# Shaping a minibinder against a bacterial peptidyl-prolyl isomerase

The starting design is a helical minibinder of 66 residues that finds no reliable placement on its target, a bacterial peptidyl-prolyl cis-trans isomerase. All structures and outcomes described here are predictions from modelling, and none has been checked by experiment.

Target sequence: MKTATIETNKGIITLELYDDKTPKTVANFEKLAGEAYYDGLKFHRVIEDFMIQGGCPKGDGTGGPGYTFEDEFHPDLKHDGPGVLSMANAGPNTNGSQFFITHVETSWLDGKHSVFGRVTEGQDVVNAIQQGDEIKKVTVSS

Starting binder: SKRNKEVLREIITFLIEQDGLSKEELRERARELVKKGYSAKYIDEVFKELREEYGLEDVEIKLINQ

Predicted starting complex, target first:
């Protein structure tokens, strides 16, 4: 079981990553975090009562790490409440660096976005994030 | 806030900006929003407005009678 922390200008979000059920997606997130890829990026899309989205190097939703990879769906992993960590994309099999964290259940995204973790502490920070808030550091530990 | 048309517009914009979604997939996601308490009337209005604003041809979502 891997743990992530996302330090923001509003506080720290602590997450569990499902490296057993979504190993490719977790490995990608861990690699990018270890390269400081997310440091200084922003939550460029924040939608009230839906989710916060970040991880775009261009800050406008059009950027990524220069590669894409396949969706990684698991039948036990769903957008079934607040604090679901999932991959943003531009359609099937276009995962890159962008991710989102839910405010609420968003079950209409099931089977369309790869769920790879959940918030264990700091949902209040997730709920306080506004568009333009900063990702200061992402750390993944075992 | 589920009935707030402006928030709904932002959610639907997120859905539309997911390149590669078929018309069928958009309809299914819109139906799920109705199940969660979002206004079918506002969903239809927002799709019409976004189609006109962004020039999205052939995206017709008619949820009021479905």

Each round makes one mutation in the incumbent, the best design so far, and is judged against it.

## Positions on the two helices

Round 1 puts serine in place of Lys36 in the binder's second helix. With the starting pose uncertain, the lysine has no contacts that can be assigned. The mutant is predicted to bind far more tightly and becomes the incumbent. It adopts a defined pose, with Ser36 against the target's Trp108. A short side chain probably lets the helix approach this ring where a long, charged one gets in the way.

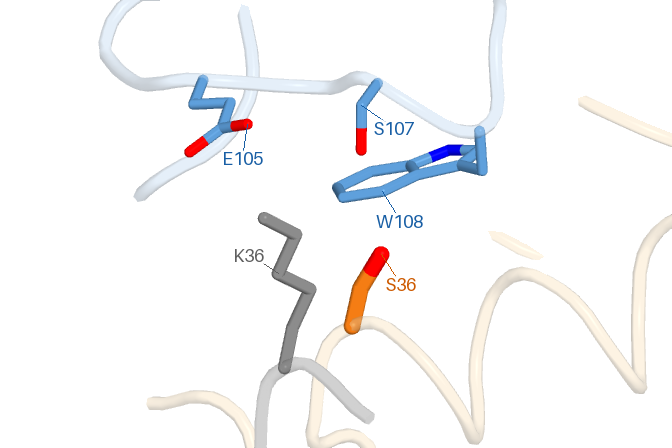
Serine in place of Lys36 near target Glu105, Ser107 and Trp108, with the old side chain gray, the new one orange and target residues blue. Throughout, dashed lines are the polar contacts of just the one model drawn; a bond that most other predictions lack is treated as absent in the text.

Round 2 tries leucine in place of Phe14, a first-helix residue that lies against the target's Arg45, Phe50, Met51 and His113. Predicted affinity is much lower, and the binder again lacks a dependable pose. Leucine is hydrophobic too, but it seems too small to fill the pocket that the flat ring occupies.

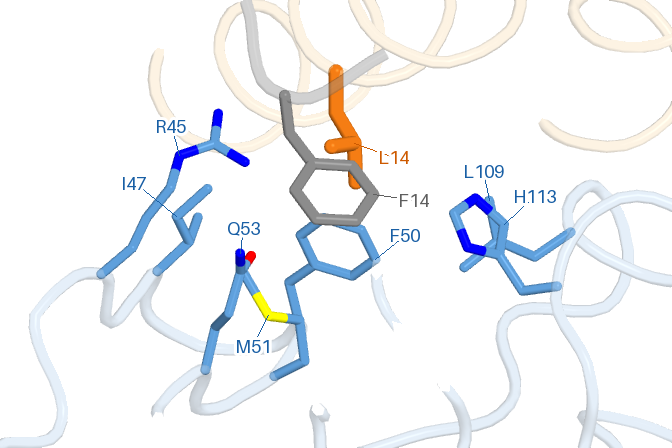
Leucine in place of Phe14, with target Arg45, Phe50, Met51 and His113.

Round 3 addresses the same pocket with tryptophan in place of Phe14. This design scores far above the incumbent and replaces it. Trp14 contacts the target's Ile47, Phe50, Met51, Leu109 and His113, and forms a hydrogen bond with its Gln53. The larger ring probably fills the pocket better, and its NH offers a donor that phenylalanine lacks.

Three contacts also appear in the adjoining binder loop: Gln18 rests on the target's Ala90, Gly20 makes a backbone-to-backbone hydrogen bond with that alanine, and Leu21 meets the target's Gly91.

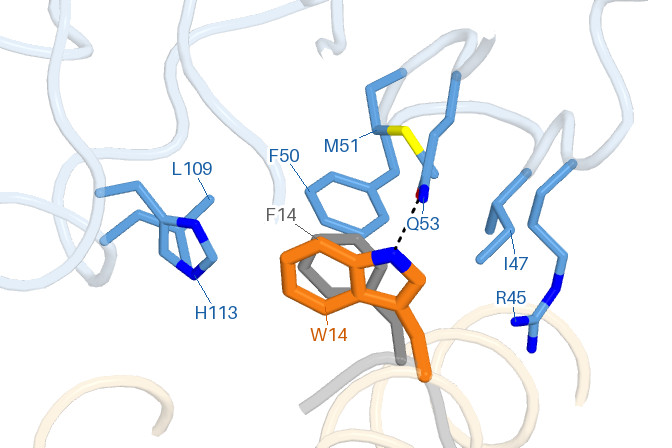
Tryptophan in place of Phe14, with target Ile47, Phe50, Met51, Gln53, Leu109 and His113.

## The connecting loop and the first helix

In round 4, asparagine stands in place of the binder's Asp19, a loop residue that only grazes the target's Ala90. The mutant is predicted to bind more weakly. Asn19 brushes the target's Asn89, Ala90, Gly91, Lys112 and His113, while all three loop contacts disappear. The loop apparently shifts, trading a close fit for glancing encounters.

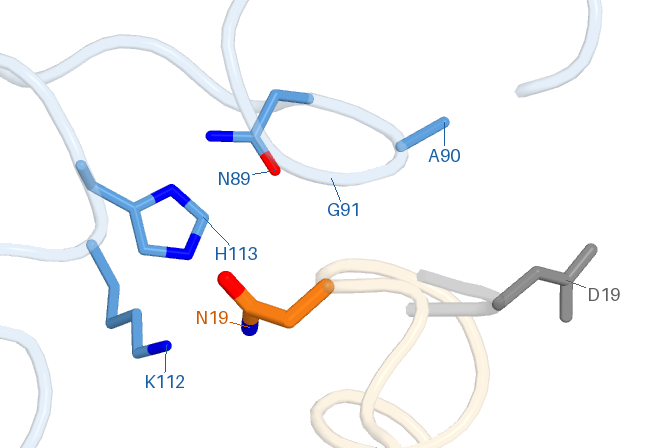
Asparagine in place of Asp19, with the old binder overlaid on the new pose, near target Asn89, Ala90, Gly91, Lys112 and His113.

Round 5 places serine in place of the binder's Gln18, which rests on the target's Ala90. It scores below the incumbent. Ser18 gains a backbone hydrogen bond to the target's Gly91, and binder Trp14 reaches target Phe100, but the binder's Gly20 and Leu21 lose their contacts and its Glu25 leaves target Pro92. Glutamine may hold the loop in a more favorable register.

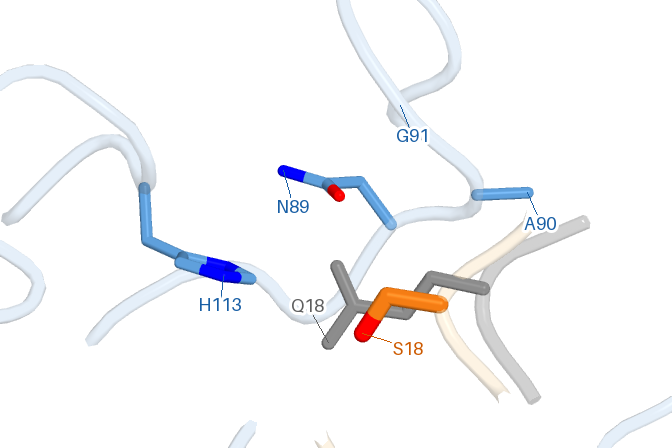
Serine in place of Gln18, with target Asn89, Ala90, Gly91 and His113.

Round 6 introduces isoleucine in place of Glu10, which lies on the target's Ile47 from the first helix. The mutation is predicted to be very harmful. Ile10 still touches Ile47, but the binder's Ser1, Val7 and Ile11 lose their contacts with the target's Asp49, Glu48 and Phe50, respectively. A stiff, branched side chain may displace the start of the helix, so a hydrophobic neighbor does not guarantee that a hydrophobic residue will help.

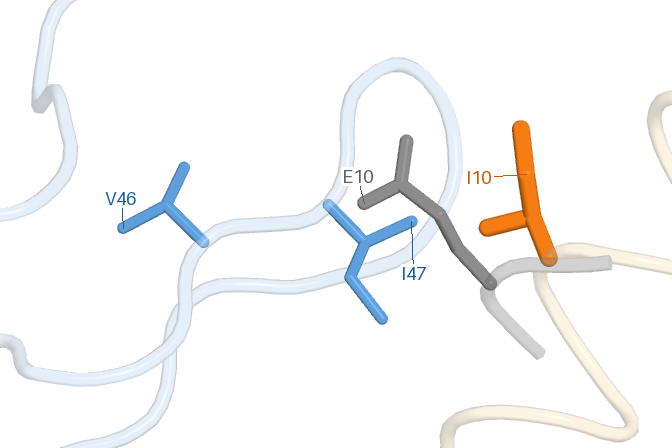
Isoleucine in place of Glu10, beside target Val46 and Ile47.

Round 7 has valine in place of the binder's Gly20, whose backbone is hydrogen bonded to the target's Ala90. Predicted affinity falls sharply. Val20 hardly reaches Ala90, the other loop contacts vanish, and binder Glu25 leaves target Pro92. Glycine permits backbone angles and close approaches that valine resists, and this turn probably depends on them.

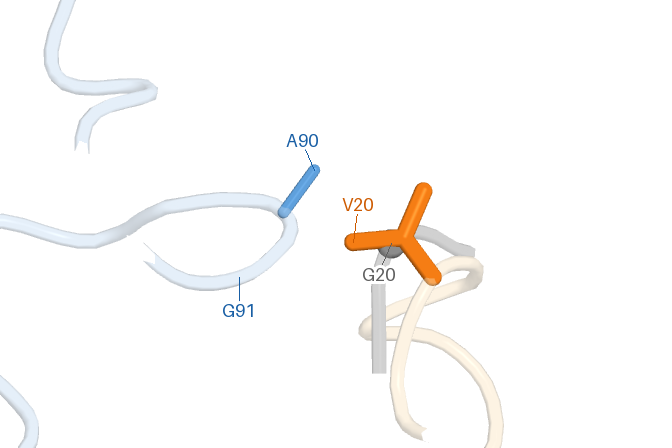
Valine in place of Gly20, beside target Ala90 and Gly91.

## The second helix and the loop

Round 8 puts glutamine in place of the binder's Ser36, which touches the target's Trp108. The design is predicted to bind far more weakly. Gln36 keeps that contact and adds a hydrogen bond to the target's Ser107, but binder Ser1 and Gly20 lose their hydrogen bonds, and binder Gln18 switches to backbone bonding with target Ala90 and Gly91. Together with the original lysine, this suggests that long side chains here disturb the seating of the whole binder.

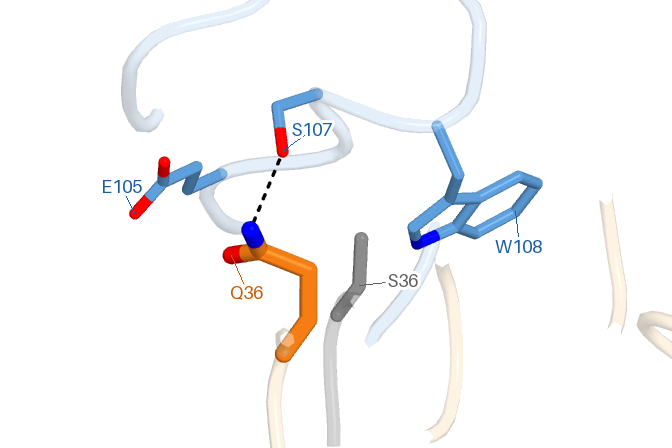
Glutamine in place of Ser36, near target Glu105, Ser107 and Trp108.

Round 9 tests methionine in place of the binder's Leu21, which sits against the target's Gly91. Predicted affinity is lower. Met21 keeps no consistent contact with the target, and the binder's Gln18, Gly20 and Glu25 lose their grip on target Ala90 and Pro92. Leucine's compact shape may brace the loop better than a flexible chain can.

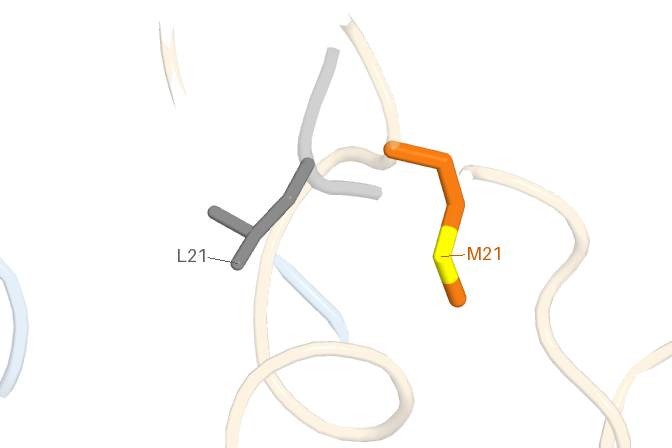
Methionine in place of Leu21, with the old binder overlaid on the new pose and no target residue close enough to draw.

In round 10, lysine goes in place of Arg29, a second-helix residue that lies against the target's Lys112 despite their like charges. The mutant scores below the incumbent. Lys29 instead touches the target's Trp108 and hydrogen bonds to its backbone. Binder Gln18 and Asp19 find new hydrogen bonds, to target Gly91 and His113, but the three loop contacts are lost. The charge is unchanged, so arginine's reach or flat end group may be what matters.

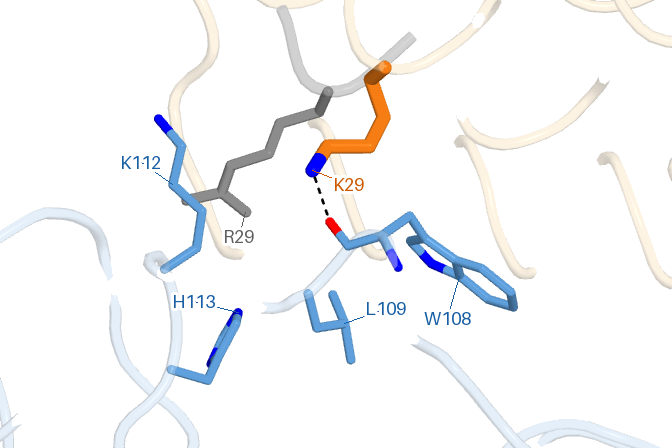
Lysine in place of Arg29, with target Trp108, Leu109, Lys112 and His113.

Round 11 sets phenylalanine in place of the binder's Glu32, another neighbor of the target's Trp108. This is predicted to be strongly harmful. Phe32 touches both Ser107 and Trp108 of the target, and binder Glu25 gains a salt bridge to target Lys112, yet the three loop contacts go. The bulky ring may tilt the helix and move the loop with it.

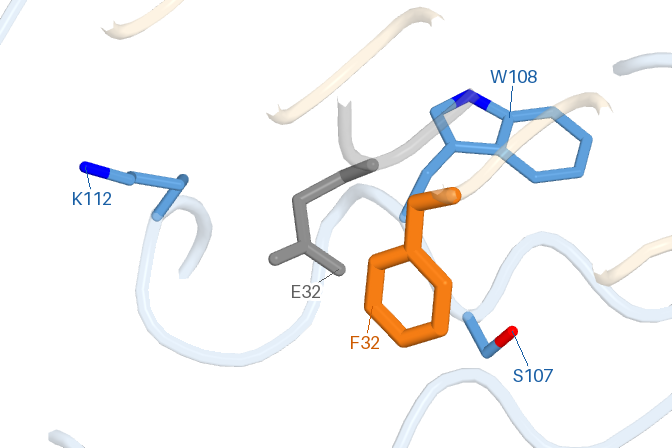
Phenylalanine in place of Glu32, with target Ser107, Trp108 and Lys112.

Round 12 uses proline in place of the binder's Asp19, with its faint contact to the target's Ala90. The mutation is predicted to be harmless but no improvement, so the incumbent stays. Pro19 lies against Ala90, while target Trp108 gains contact with binder Trp14 and loses it with binder Tyr38. Since proline is tolerated and asparagine is not, preserving the loop's shape probably matters more here than preserving its charge.

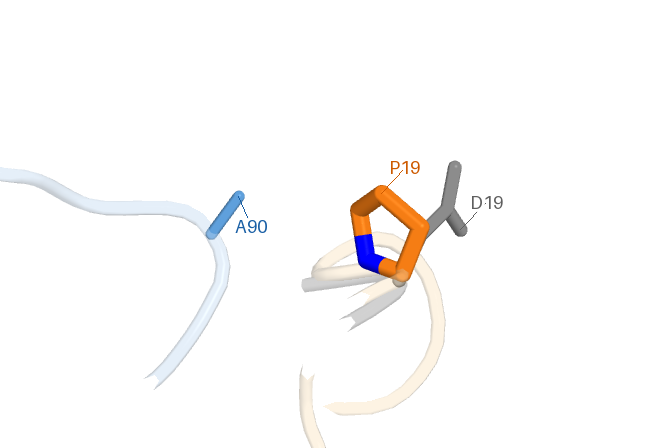
Proline in place of Asp19, beside target Ala90.

Round 13 puts valine in place of the binder's Leu33, which lies against the target's Trp108. Binding is predicted to be much weaker. Val33 still touches the ring, but the three loop contacts are lost. Valine is shorter and less suited to helices, so keeping that contact may require the binder to shift.

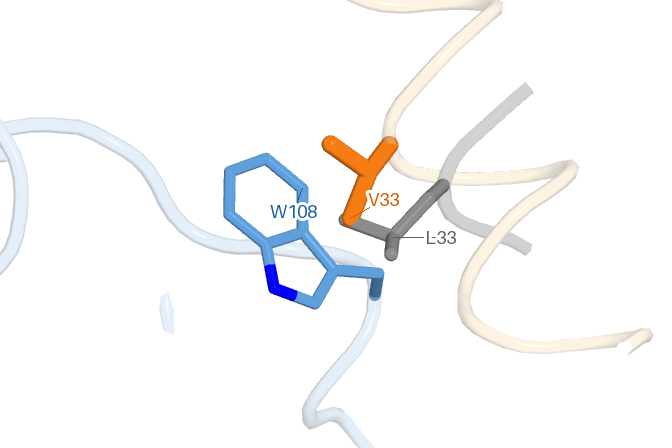
Valine in place of Leu33, beside target Trp108.

## Around the first helix

Round 14 tries valine in place of the binder's Ile11, which spans the target's Phe50 and Trp108. It scores far below the incumbent. Val11 reaches only Phe50, and the three loop contacts give way, with binder Gln18 bonding to the backbone of target Gly91. The missing methyl group appears necessary to bridge the two rings.

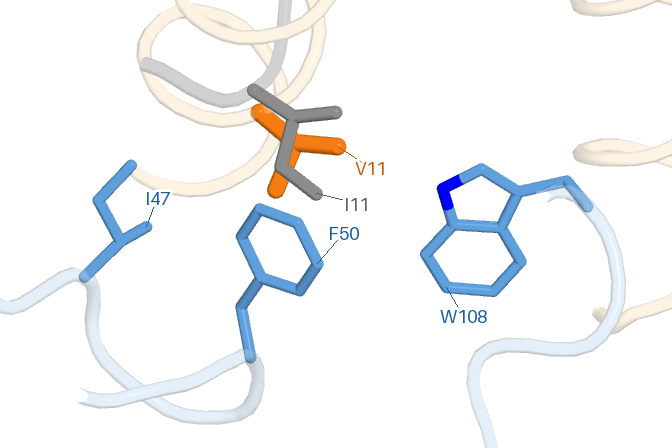
Valine in place of Ile11, with target Ile47, Phe50 and Trp108.

Round 15 has methionine in place of the binder's Gln18, the loop residue resting on the target's Ala90. Weaker binding is predicted. Met18 makes backbone hydrogen bonds to the target's Ala90 and Gly91, and binder Asp19 bonds to target His113, but the binder's Gly20, Leu21 and Glu25 lose their contacts. Serine causes the same losses, which suggests that glutamine's amide matters as well as its length.

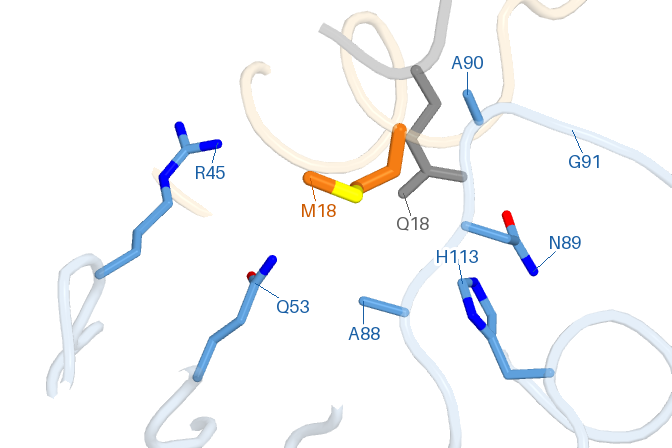
Methionine in place of Gln18, with target Arg45, Gln53, Ala90, Gly91 and His113.

Round 16 introduces leucine in place of Ala30, a second-helix residue with no lasting contact with the target. The mutant is predicted to bind more tightly and becomes the incumbent. Leu30 also stays clear of the target, so the contacts do not explain the gain. Better packing within the binder is one possibility.

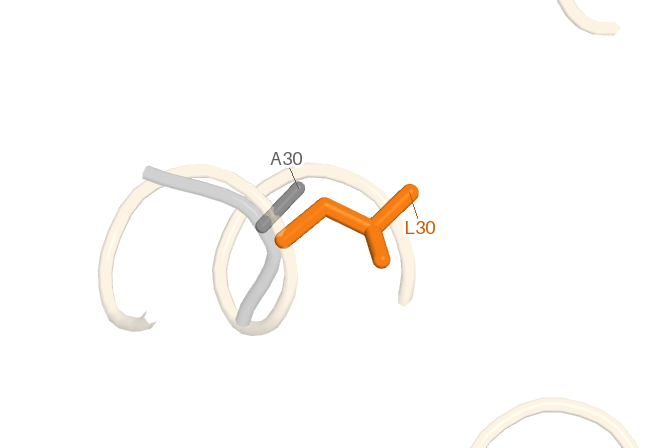
Leucine in place of Ala30, with no target residue close enough to draw.

Round 17 puts valine in place of Glu17, a first-helix residue that forms a salt bridge with the target's Arg45. Predicted affinity is far lower. Val17 scarcely touches the arginine, and although binder Arg29 gains a hydrogen bond to target His113, the three loop contacts disappear. Losing the charge pair probably loosens the helix just where the loop begins.

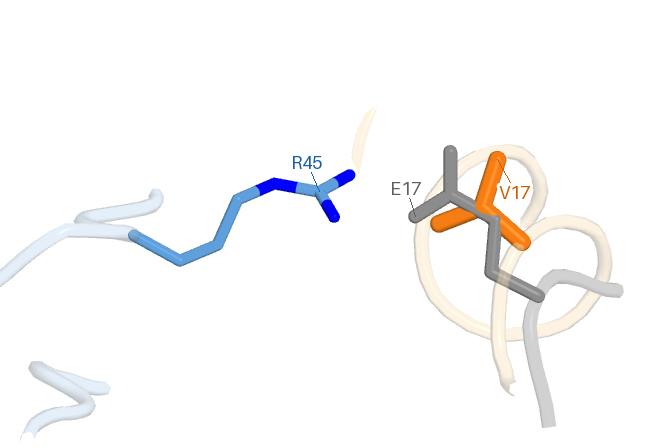
Valine in place of Glu17, beside target Arg45.

## The interface as a whole

The best design carries serine in place of Lys36, tryptophan in place of Phe14 and leucine in place of Ala30. It has a confidently modelled interface and is predicted to bind far more tightly than the start.

Final binder: SKRNKEVLREIITWLIEQDGLSKEELRERLRELVKSGYSAKYIDEVFKELREEYGLEDVEIKLINQ

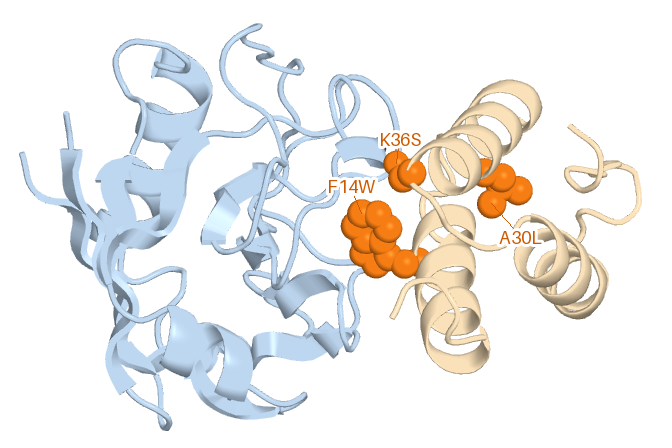
The final complex, with the target pale blue, the binder pale orange and the side chains that differ from the start shown as orange spheres.

The predictions favor a large aromatic at binder position 14, with tryptophan filling the pocket around the target's Phe50, Met51 and His113 and bonding to its Gln53. They also favor a close fit around the target's Trp108, with isoleucine at binder position 11, leucine at 33 and a small serine at 36. Glutamate is preferred at binder positions 10, 17 and 32, the one at 17 pairing with target Arg45, as are arginine at 29 and leucine at 30.

Against the target's Ala90 and Gly91, the models favor a binder loop that keeps Gln18, Gly20 and Leu21, with aspartate or proline at 19. They disfavor shrinking the hydrophobic anchors, adding bulk at 20, 32 or 36, and removing the salt bridge. In these predictions, a new hydrogen bond repeatedly fails to compensate for disturbing the fit of that loop.